# Designing a minibinder against an ABM domain-containing protein

The target is an ABM domain-containing protein from Pseudomonadota, possibly a single domain of it.

Target sequence: MQSEQVYWVFTVTVDQMDKFTPLIPKLVAETEKEPGALQFEFNIADDQKTVDIFERYSDSKAALFHQAESFVPLSEEFFAVAKLTRWVIYGTPSDEFKKANADFHPIYMTRTDGFVR

Starting minibinder: DDDDDELLEEIIDLKIALLNILFKIYFDPDDDDDDDDDDDEISSLIETYEDIYEIIKELEKKLR

Co-folded model of the target and the binder:
């Protein structure tokens, strides 16, 4: 179960926080409906412009479903006010997932040691 | 139903292709920043986006 999970930090810089903030509950509400979405959290840095989104999915297909069904409908509005600066992906993303997202240039990292309870 | 699962996977793939195109339209400065033909490239990306969007709509009509 956990061995198939894909999880990441998606970091953006927000130029218009007043336009970005209403997107947060919309994305949370849609993502919470997904049975394969295990974690979905927005975190705002002390600079009040940098936002980390912590996301965890049960497997690569659940991650792709999230992108397609919950993010795509809001993505134009999202990218109009937030710039992707870093996407770091952990876990076991499939080759399909990596191919589908190559143009975002995410950083893939493999766990060398550690545990999750 | 295997046919519906395969159709849903195709729709998902196309929607992620839309997402990549949208990202290129808004934020792809690291692709060849020496290129002054950005307006033609953006117009082509928009056309491709619209074409894929219409394909998705037609495929979604087949899901019931």
């Amino acid at each position: 179960m956990q061995s198939e999970q894909v999880y990441w930090v998606f970091t953006v810089t927000v130029d218009q926080m007043d336009k970005f903030t209403p997107l947060i509950p919309k994305l949370v509400a849609e993502t919470e409906k997904e049975p394969g979405a295990l974690q979905f959290e927005f975190n705002i840095a002390d600079d009040q412009k940098t936002v980390d989104i912590f996301e965890r999915y049960s497997d690569s297909k659940a991650a792709l479903f999230h992108q397609a069904e919950s993010f795509v409908p809001l993505s134009e509005e999202f990218f109009a006010v937030a710039k992707l600066t870093r996407w770091v992906i952990y876990g076991t993303p499939s080759d399909e997932f990596k191919k589908a997202n190559a143009d975002f240039h995410p950083i893939y990292m493999t766990r060398t040691d550690g545990f999750v309870r | 139903d295997d046919d519906d699962d395969e159709l849903l996977e195709e729709i998902i793939d196309l929607k992620i292709a839309l997402l990549n195109i949208l990202f290129k339209i808004y934020f792809d400065p690291d692709d060849d920043d020496d290129d002054d033909d950005d307006d033609d490239e953006i117009s082509s990306l928009i056309e491709t986006y619209e074409d894929i969007y219409e394909i998705i709509k037609e495929l979604e009509k087949k899901l019931r």

The target's site is mostly helical, with hydrophobic L64, F71, V72, F79 and F104 alongside charged K61, E69, E76, E96 and D103. The 64-residue binder meets it mainly through its first helix.

All structures and changes in binding here are computed, not measured. Each trial mutates the current lead, the best design so far, and only improvements carry forward.

## Trial 1: L19I and F23Q

Do these mutations improve, impair or maintain binding? They are predicted to impair it greatly. Binder I19 keeps leucine's neighbours, but Q23 retains only target F79, losing L84 and F104. A polar amide probably covers this hydrophobic patch poorly, though either mutation could be responsible.

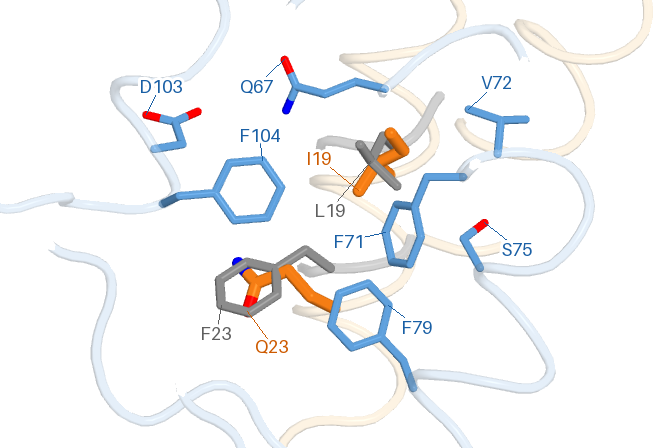
L19I and F23Q, with old side chains gray, new ones orange and target residues, including F71, F79 and F104, blue. These views use one predicted model apiece and draw its polar contacts as dashes; some don't hold up in repeat predictions, and the text doesn't count them.

## Trial 2: I16V and F23W

If we make this pair, do we lose affinity? No, predicted affinity is about the same. Binder V16 trades target A68 for L64, while W23 leaves F79 but holds L84 and F104. Both positions stay hydrophobic, which may explain the tolerance.

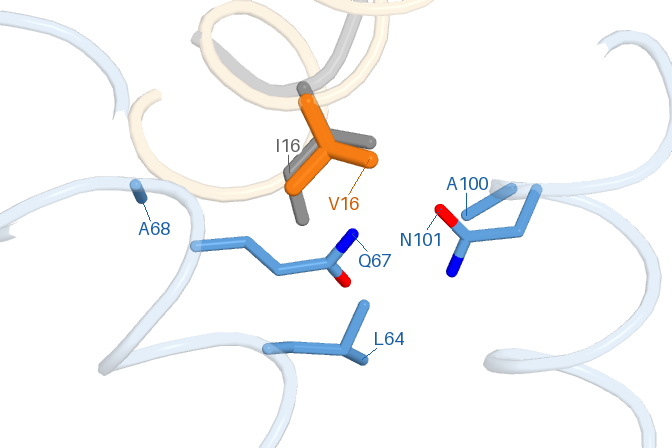
I16V beside target L64, Q67 and A100.

## Trial 3: L19Y and F23Y

What do two tyrosines do to the interaction? They loosen it sharply in the prediction, leaving no reliable bound structure. Binder L19 and F23 sit among target F71, F79 and F104, where hydroxyls and extra bulk may be hard to accommodate.

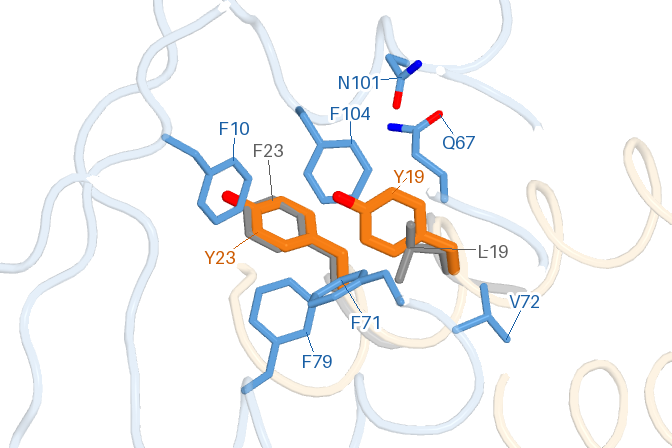
L19Y and F23Y near target F71, F79 and F104.

## Trial 4: D13N, K15L, L22H and F27W

Would ordering this set give me a better binder? No, a far worse one is expected, and its placement is uncertain. Leucine cannot keep binder K15's salt bridge to target E69, and histidine adds polarity where binder L22 meets target F79. Either could contribute.

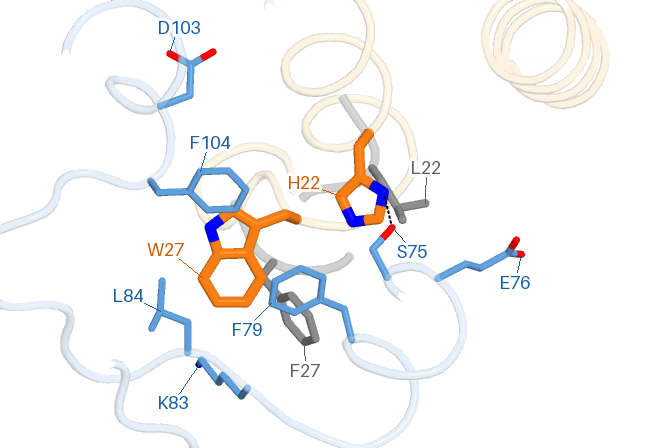
L22H and F27W near target E76, F79 and K83.

## Trial 5: I16F, F23L, Y26V and F27L

Is binding likely to improve, suffer or hold? It is predicted to suffer badly, with no dependable complex to inspect. The binder gives up aromatic rings around target F79 and adds one that may crowd target Q67 and A100.

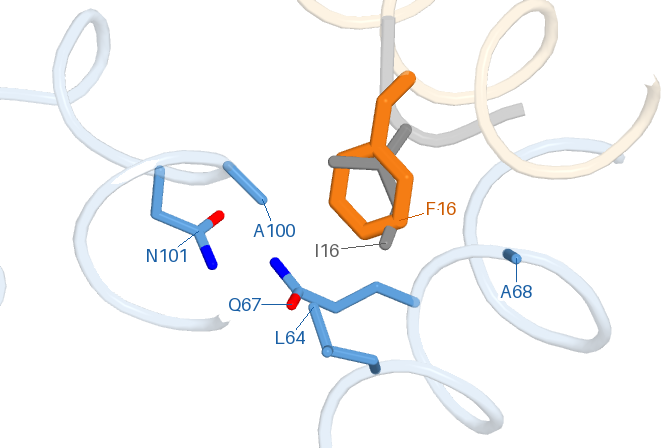
I16F beside target Q67, A68 and A100.

## Trial 6: I16V and D30K

Do these mutations cost us affinity? No, predicted affinity rises, and this becomes the current lead. Binder V16 again trades target A68 for L64, and binder N20 gains a hydrogen bond to target D103's backbone. Loop position 30 has no steady target contact before or after. Neither mutation is tested alone, so the credit stays with the pair.

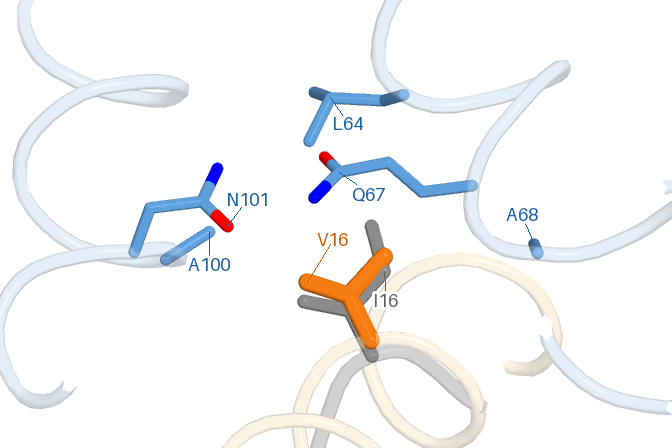
I16V among target L64, Q67, A68 and A100.

## Trial 7: L19V and F27T

How does the interaction respond to this pair? The modelled interaction loosens greatly. Binder V19 exchanges target Q67 for F79, while T27 loses the ring's contacts with target F79 and K83. The smaller side chains may fill the site less completely.

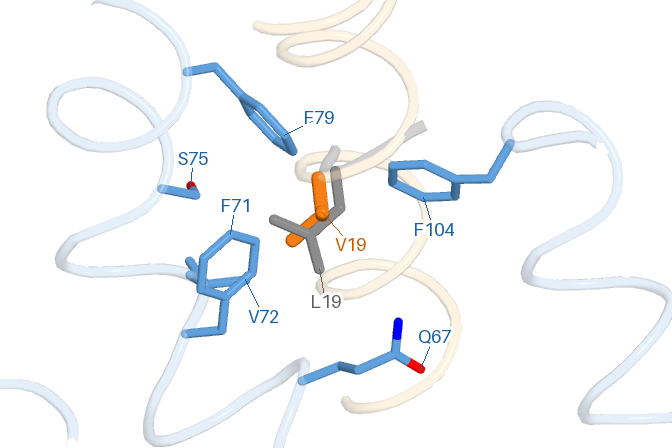
L19V near target F71, V72 and F104.

## Trial 8: K15I, L22K, K24N and Y26F

Would this variant outperform the current lead? No, it is predicted to bind far worse, without a trustworthy position on the target. Replacing binder K15 and K24 removes the charges paired with target E69 and D103, a plausible cost.

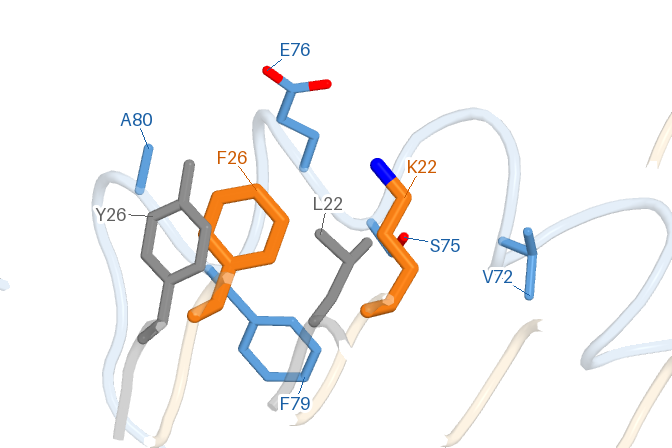
L22K and Y26F near target S75, E76 and F79.

## Trial 9: V16N and F27I

Does this pair improve, impair or maintain binding? A large impairment is predicted. Binder I27 preserves contact with target F79 and K83. Binder N16 hydrogen-bonds to target L64's backbone but gives up valine's packing against L64, Q67 and A100, suggesting that this spot prefers a nonpolar side chain.

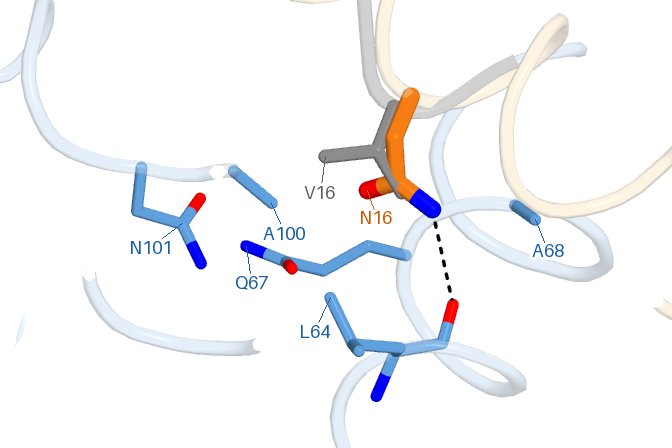
V16N beside target L64, Q67 and A100.

## Trial 10: K15M, L19A, K24H and F27E

If we make these mutations, do we lose affinity? Yes, computed affinity falls steeply, and no convincing complex emerges. The binder loses both salt-bridging lysines, most of the side chain facing target F71 and V72, and a ring beside target F79. Their effects cannot be separated.

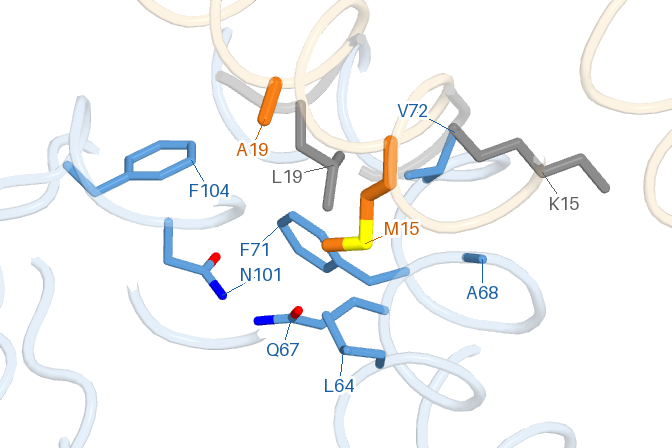
L19A and K15M near target A68, F71 and V72.

## Trial 11: E9R and L19M

What does this pair do to the interaction? It is predicted to loosen it. Reversing binder E9's charge breaks its salt bridge with target K61, and the arginine only grazes target E96. Binder M19 swaps target V72 for F79, which may also matter.

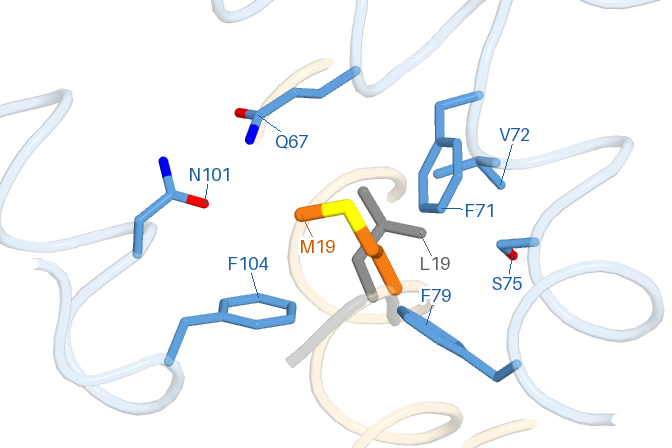
L19M near target F71, V72 and F79.

## Trial 12: L22P, F23Y, Y26W and D28E

Would I get a better binder from this set? No, a much worse one is predicted, with its bound arrangement unresolved. Proline lacks a backbone amide hydrogen and may distort the binder helix opposite target S75 and E76, although the other mutations could contribute.

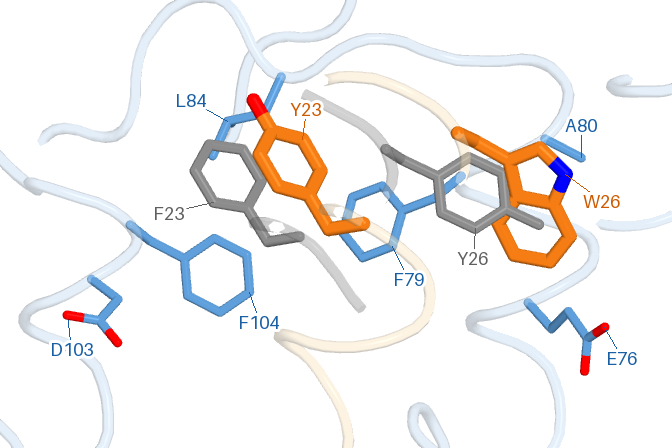
F23Y and Y26W near target E76, F79 and F104.

## Trial 13: K15W and K24D

Do we give up affinity with this pair? Yes, predicted affinity drops heavily, and the new contacts are uncertain. Tryptophan cannot form binder K15's salt bridge with target E69, while binder D24 would face target D103 with a like charge. This supports a role for the lysines, though tryptophan's bulk may hurt too.

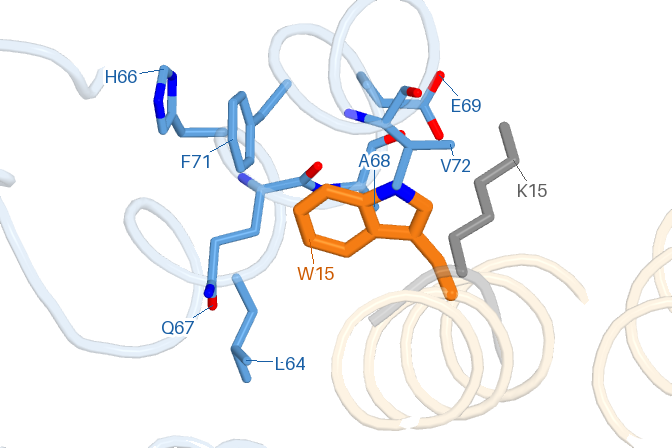
K15W, laid onto the earlier design's pose, near target A68, E69 and V72.

## Trial 14: K15Y, L22I, F23Y and F27W

Does binding strengthen, weaken or stay level? It is expected to weaken. Binder W27 gains hydrogen bonds to the backbone of target F79 and A82, and binder Y23 picks up F79 as I22 leaves it. Binder Y15 rests on target A68 and V72 but forfeits the E69 salt bridge, which may outweigh the gains.

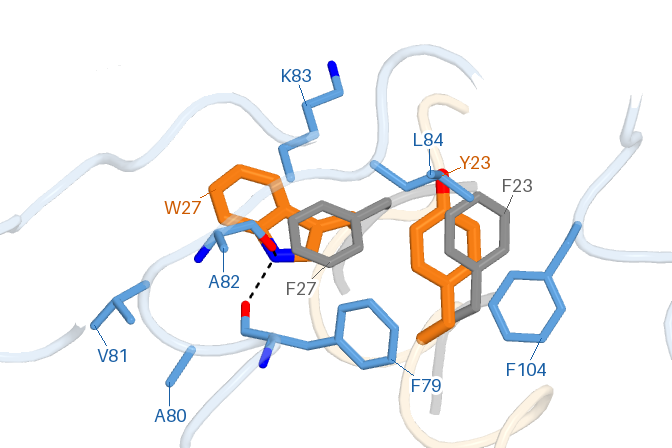
F23Y and F27W near target F79, A82, K83 and L84.

## Trial 15: D13L, L22I, F23W and D31E

What happens to the interaction with these mutations? It tightens in the prediction, making this the current lead. Binder L13 replaces a negative charge near target E96 with packing against L64 and E96, plausibly relieving repulsion. Binder I22 leaves target F79, while W23 gains F79, keeps F104 and drops L84 and D103. Loop position 31 still makes no steady contact. No mutation's share is isolated.

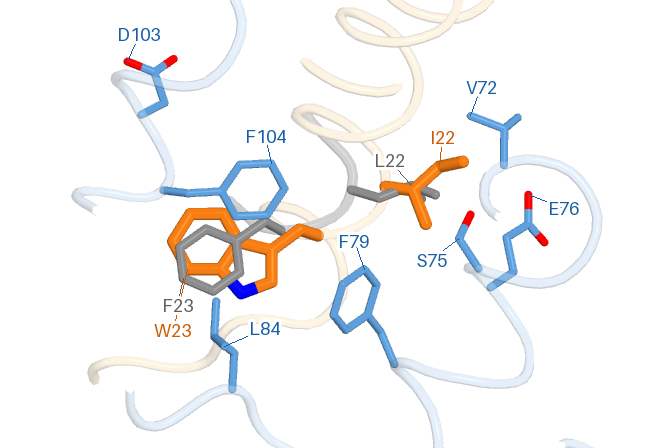
F23W and L22I near target S75, E76, F79 and F104.

## Trial 16: E6R and I55M

Would ordering this pair give me a better binder? No, an equivalent one is expected. Neither binder position, one in each of the first two helices, steadily touches the target before or after, which probably explains the indifference.

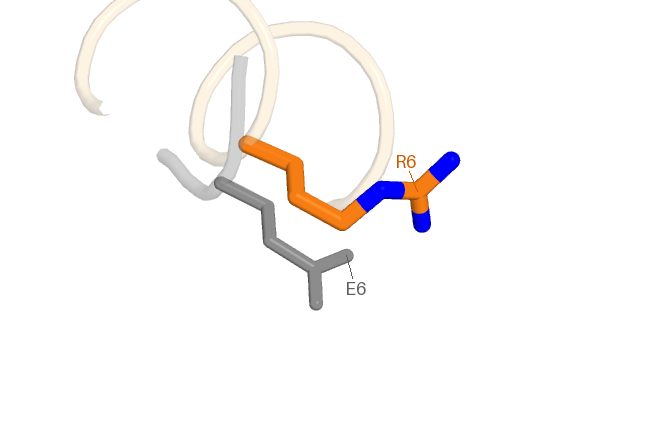
E6R, with no target residue close enough to be drawn.

## Trial 17: N20I and Y26V

Do these mutations improve, impair or maintain binding? They are predicted to maintain it. Binder I20 loses the hydrogen bond to target A100's backbone but lies against D103 and F104. Binder V26 keeps target F79 and A80 while losing E76. Gains and losses may cancel.

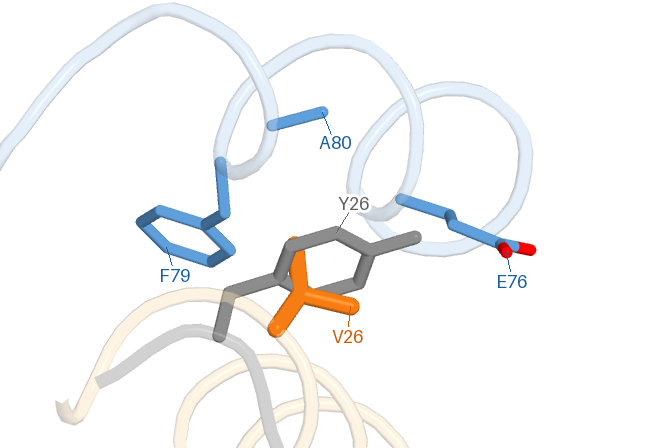
Y26V beside target E76, F79 and A80.

## Trial 18: E9D and L13I

If we make this pair, does affinity fall? No, computed affinity holds about level. Binder D9 keeps the salt bridge with target K61, and binder I13 still meets target L64 and E96. Chemical class seems to matter more than exact shape here.

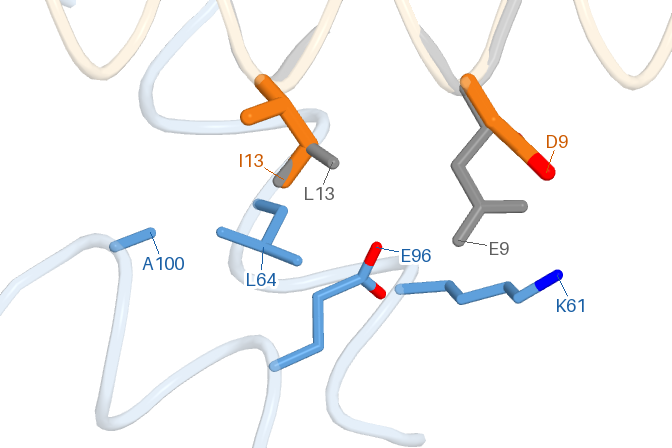
L13I and E9D near target K61, L64 and E96.

## Trial 19: E9Y, V16I, I22E and Y26Q

What does this set do to the interaction? It loosens the modelled interaction. Binder I16 adds target L64, and Y9 and E22 gain hydrogen bonds. However, the salt bridge to target K61 disappears, binder E22 puts an acid beside target E76, and binder Q26 only brushes target F79. These costs may exceed the gains.

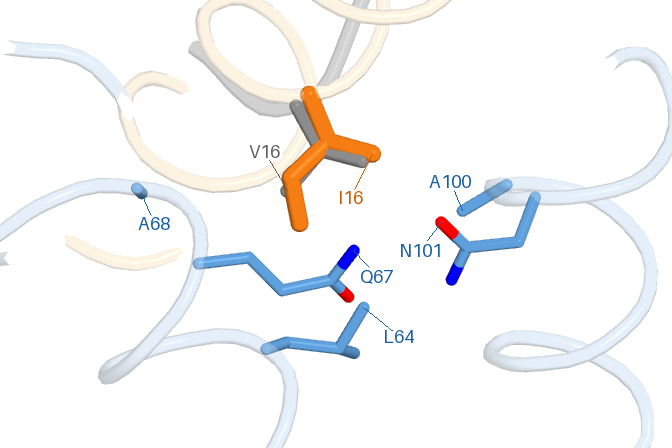
V16I beside target L64, Q67 and A100.

## What this target wants from a binder

The best design comes from trial 15 and carries D13L, I16V, L22I, F23W, D30K and D31E. It is predicted to bind far better than the start, with a confidently modelled interface.

Final sequence: DDDDDELLEEIILLKVALLNIIWKIYFDPKEDDDDDDDDDEISSLIETYEDIYEIIKELEKKLR

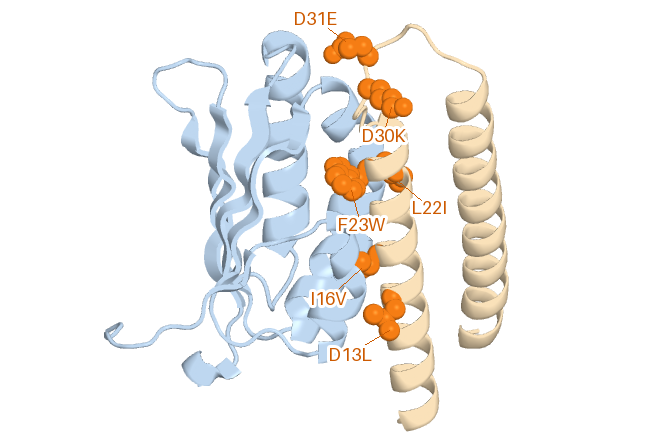
The final complex, with the target pale blue, the binder pale orange and side chains that differ from the start as orange spheres.

The predictions favor a hydrophobic helix face flanked by matching charges, though each preference is inferred from combined mutations. Aliphatic side chains suit binder positions 12, 13 and 16, around target L64, Q67 and A100. Leucine suits 19, against target F71, V72 and F104, and every variant replacing it fares worse. Leucine or isoleucine suits 22, and phenylalanine or tryptophan suits 23, beside target F104. Positions 20 and 26 appear more tolerant.

They also favor an acid at binder position 9 for target K61, and lysines at 15 and 24 for target E69 and D103. They argue against breaking these salt bridges, putting polar groups at 16, 19, 22 or 23, or placing proline in the binding helix.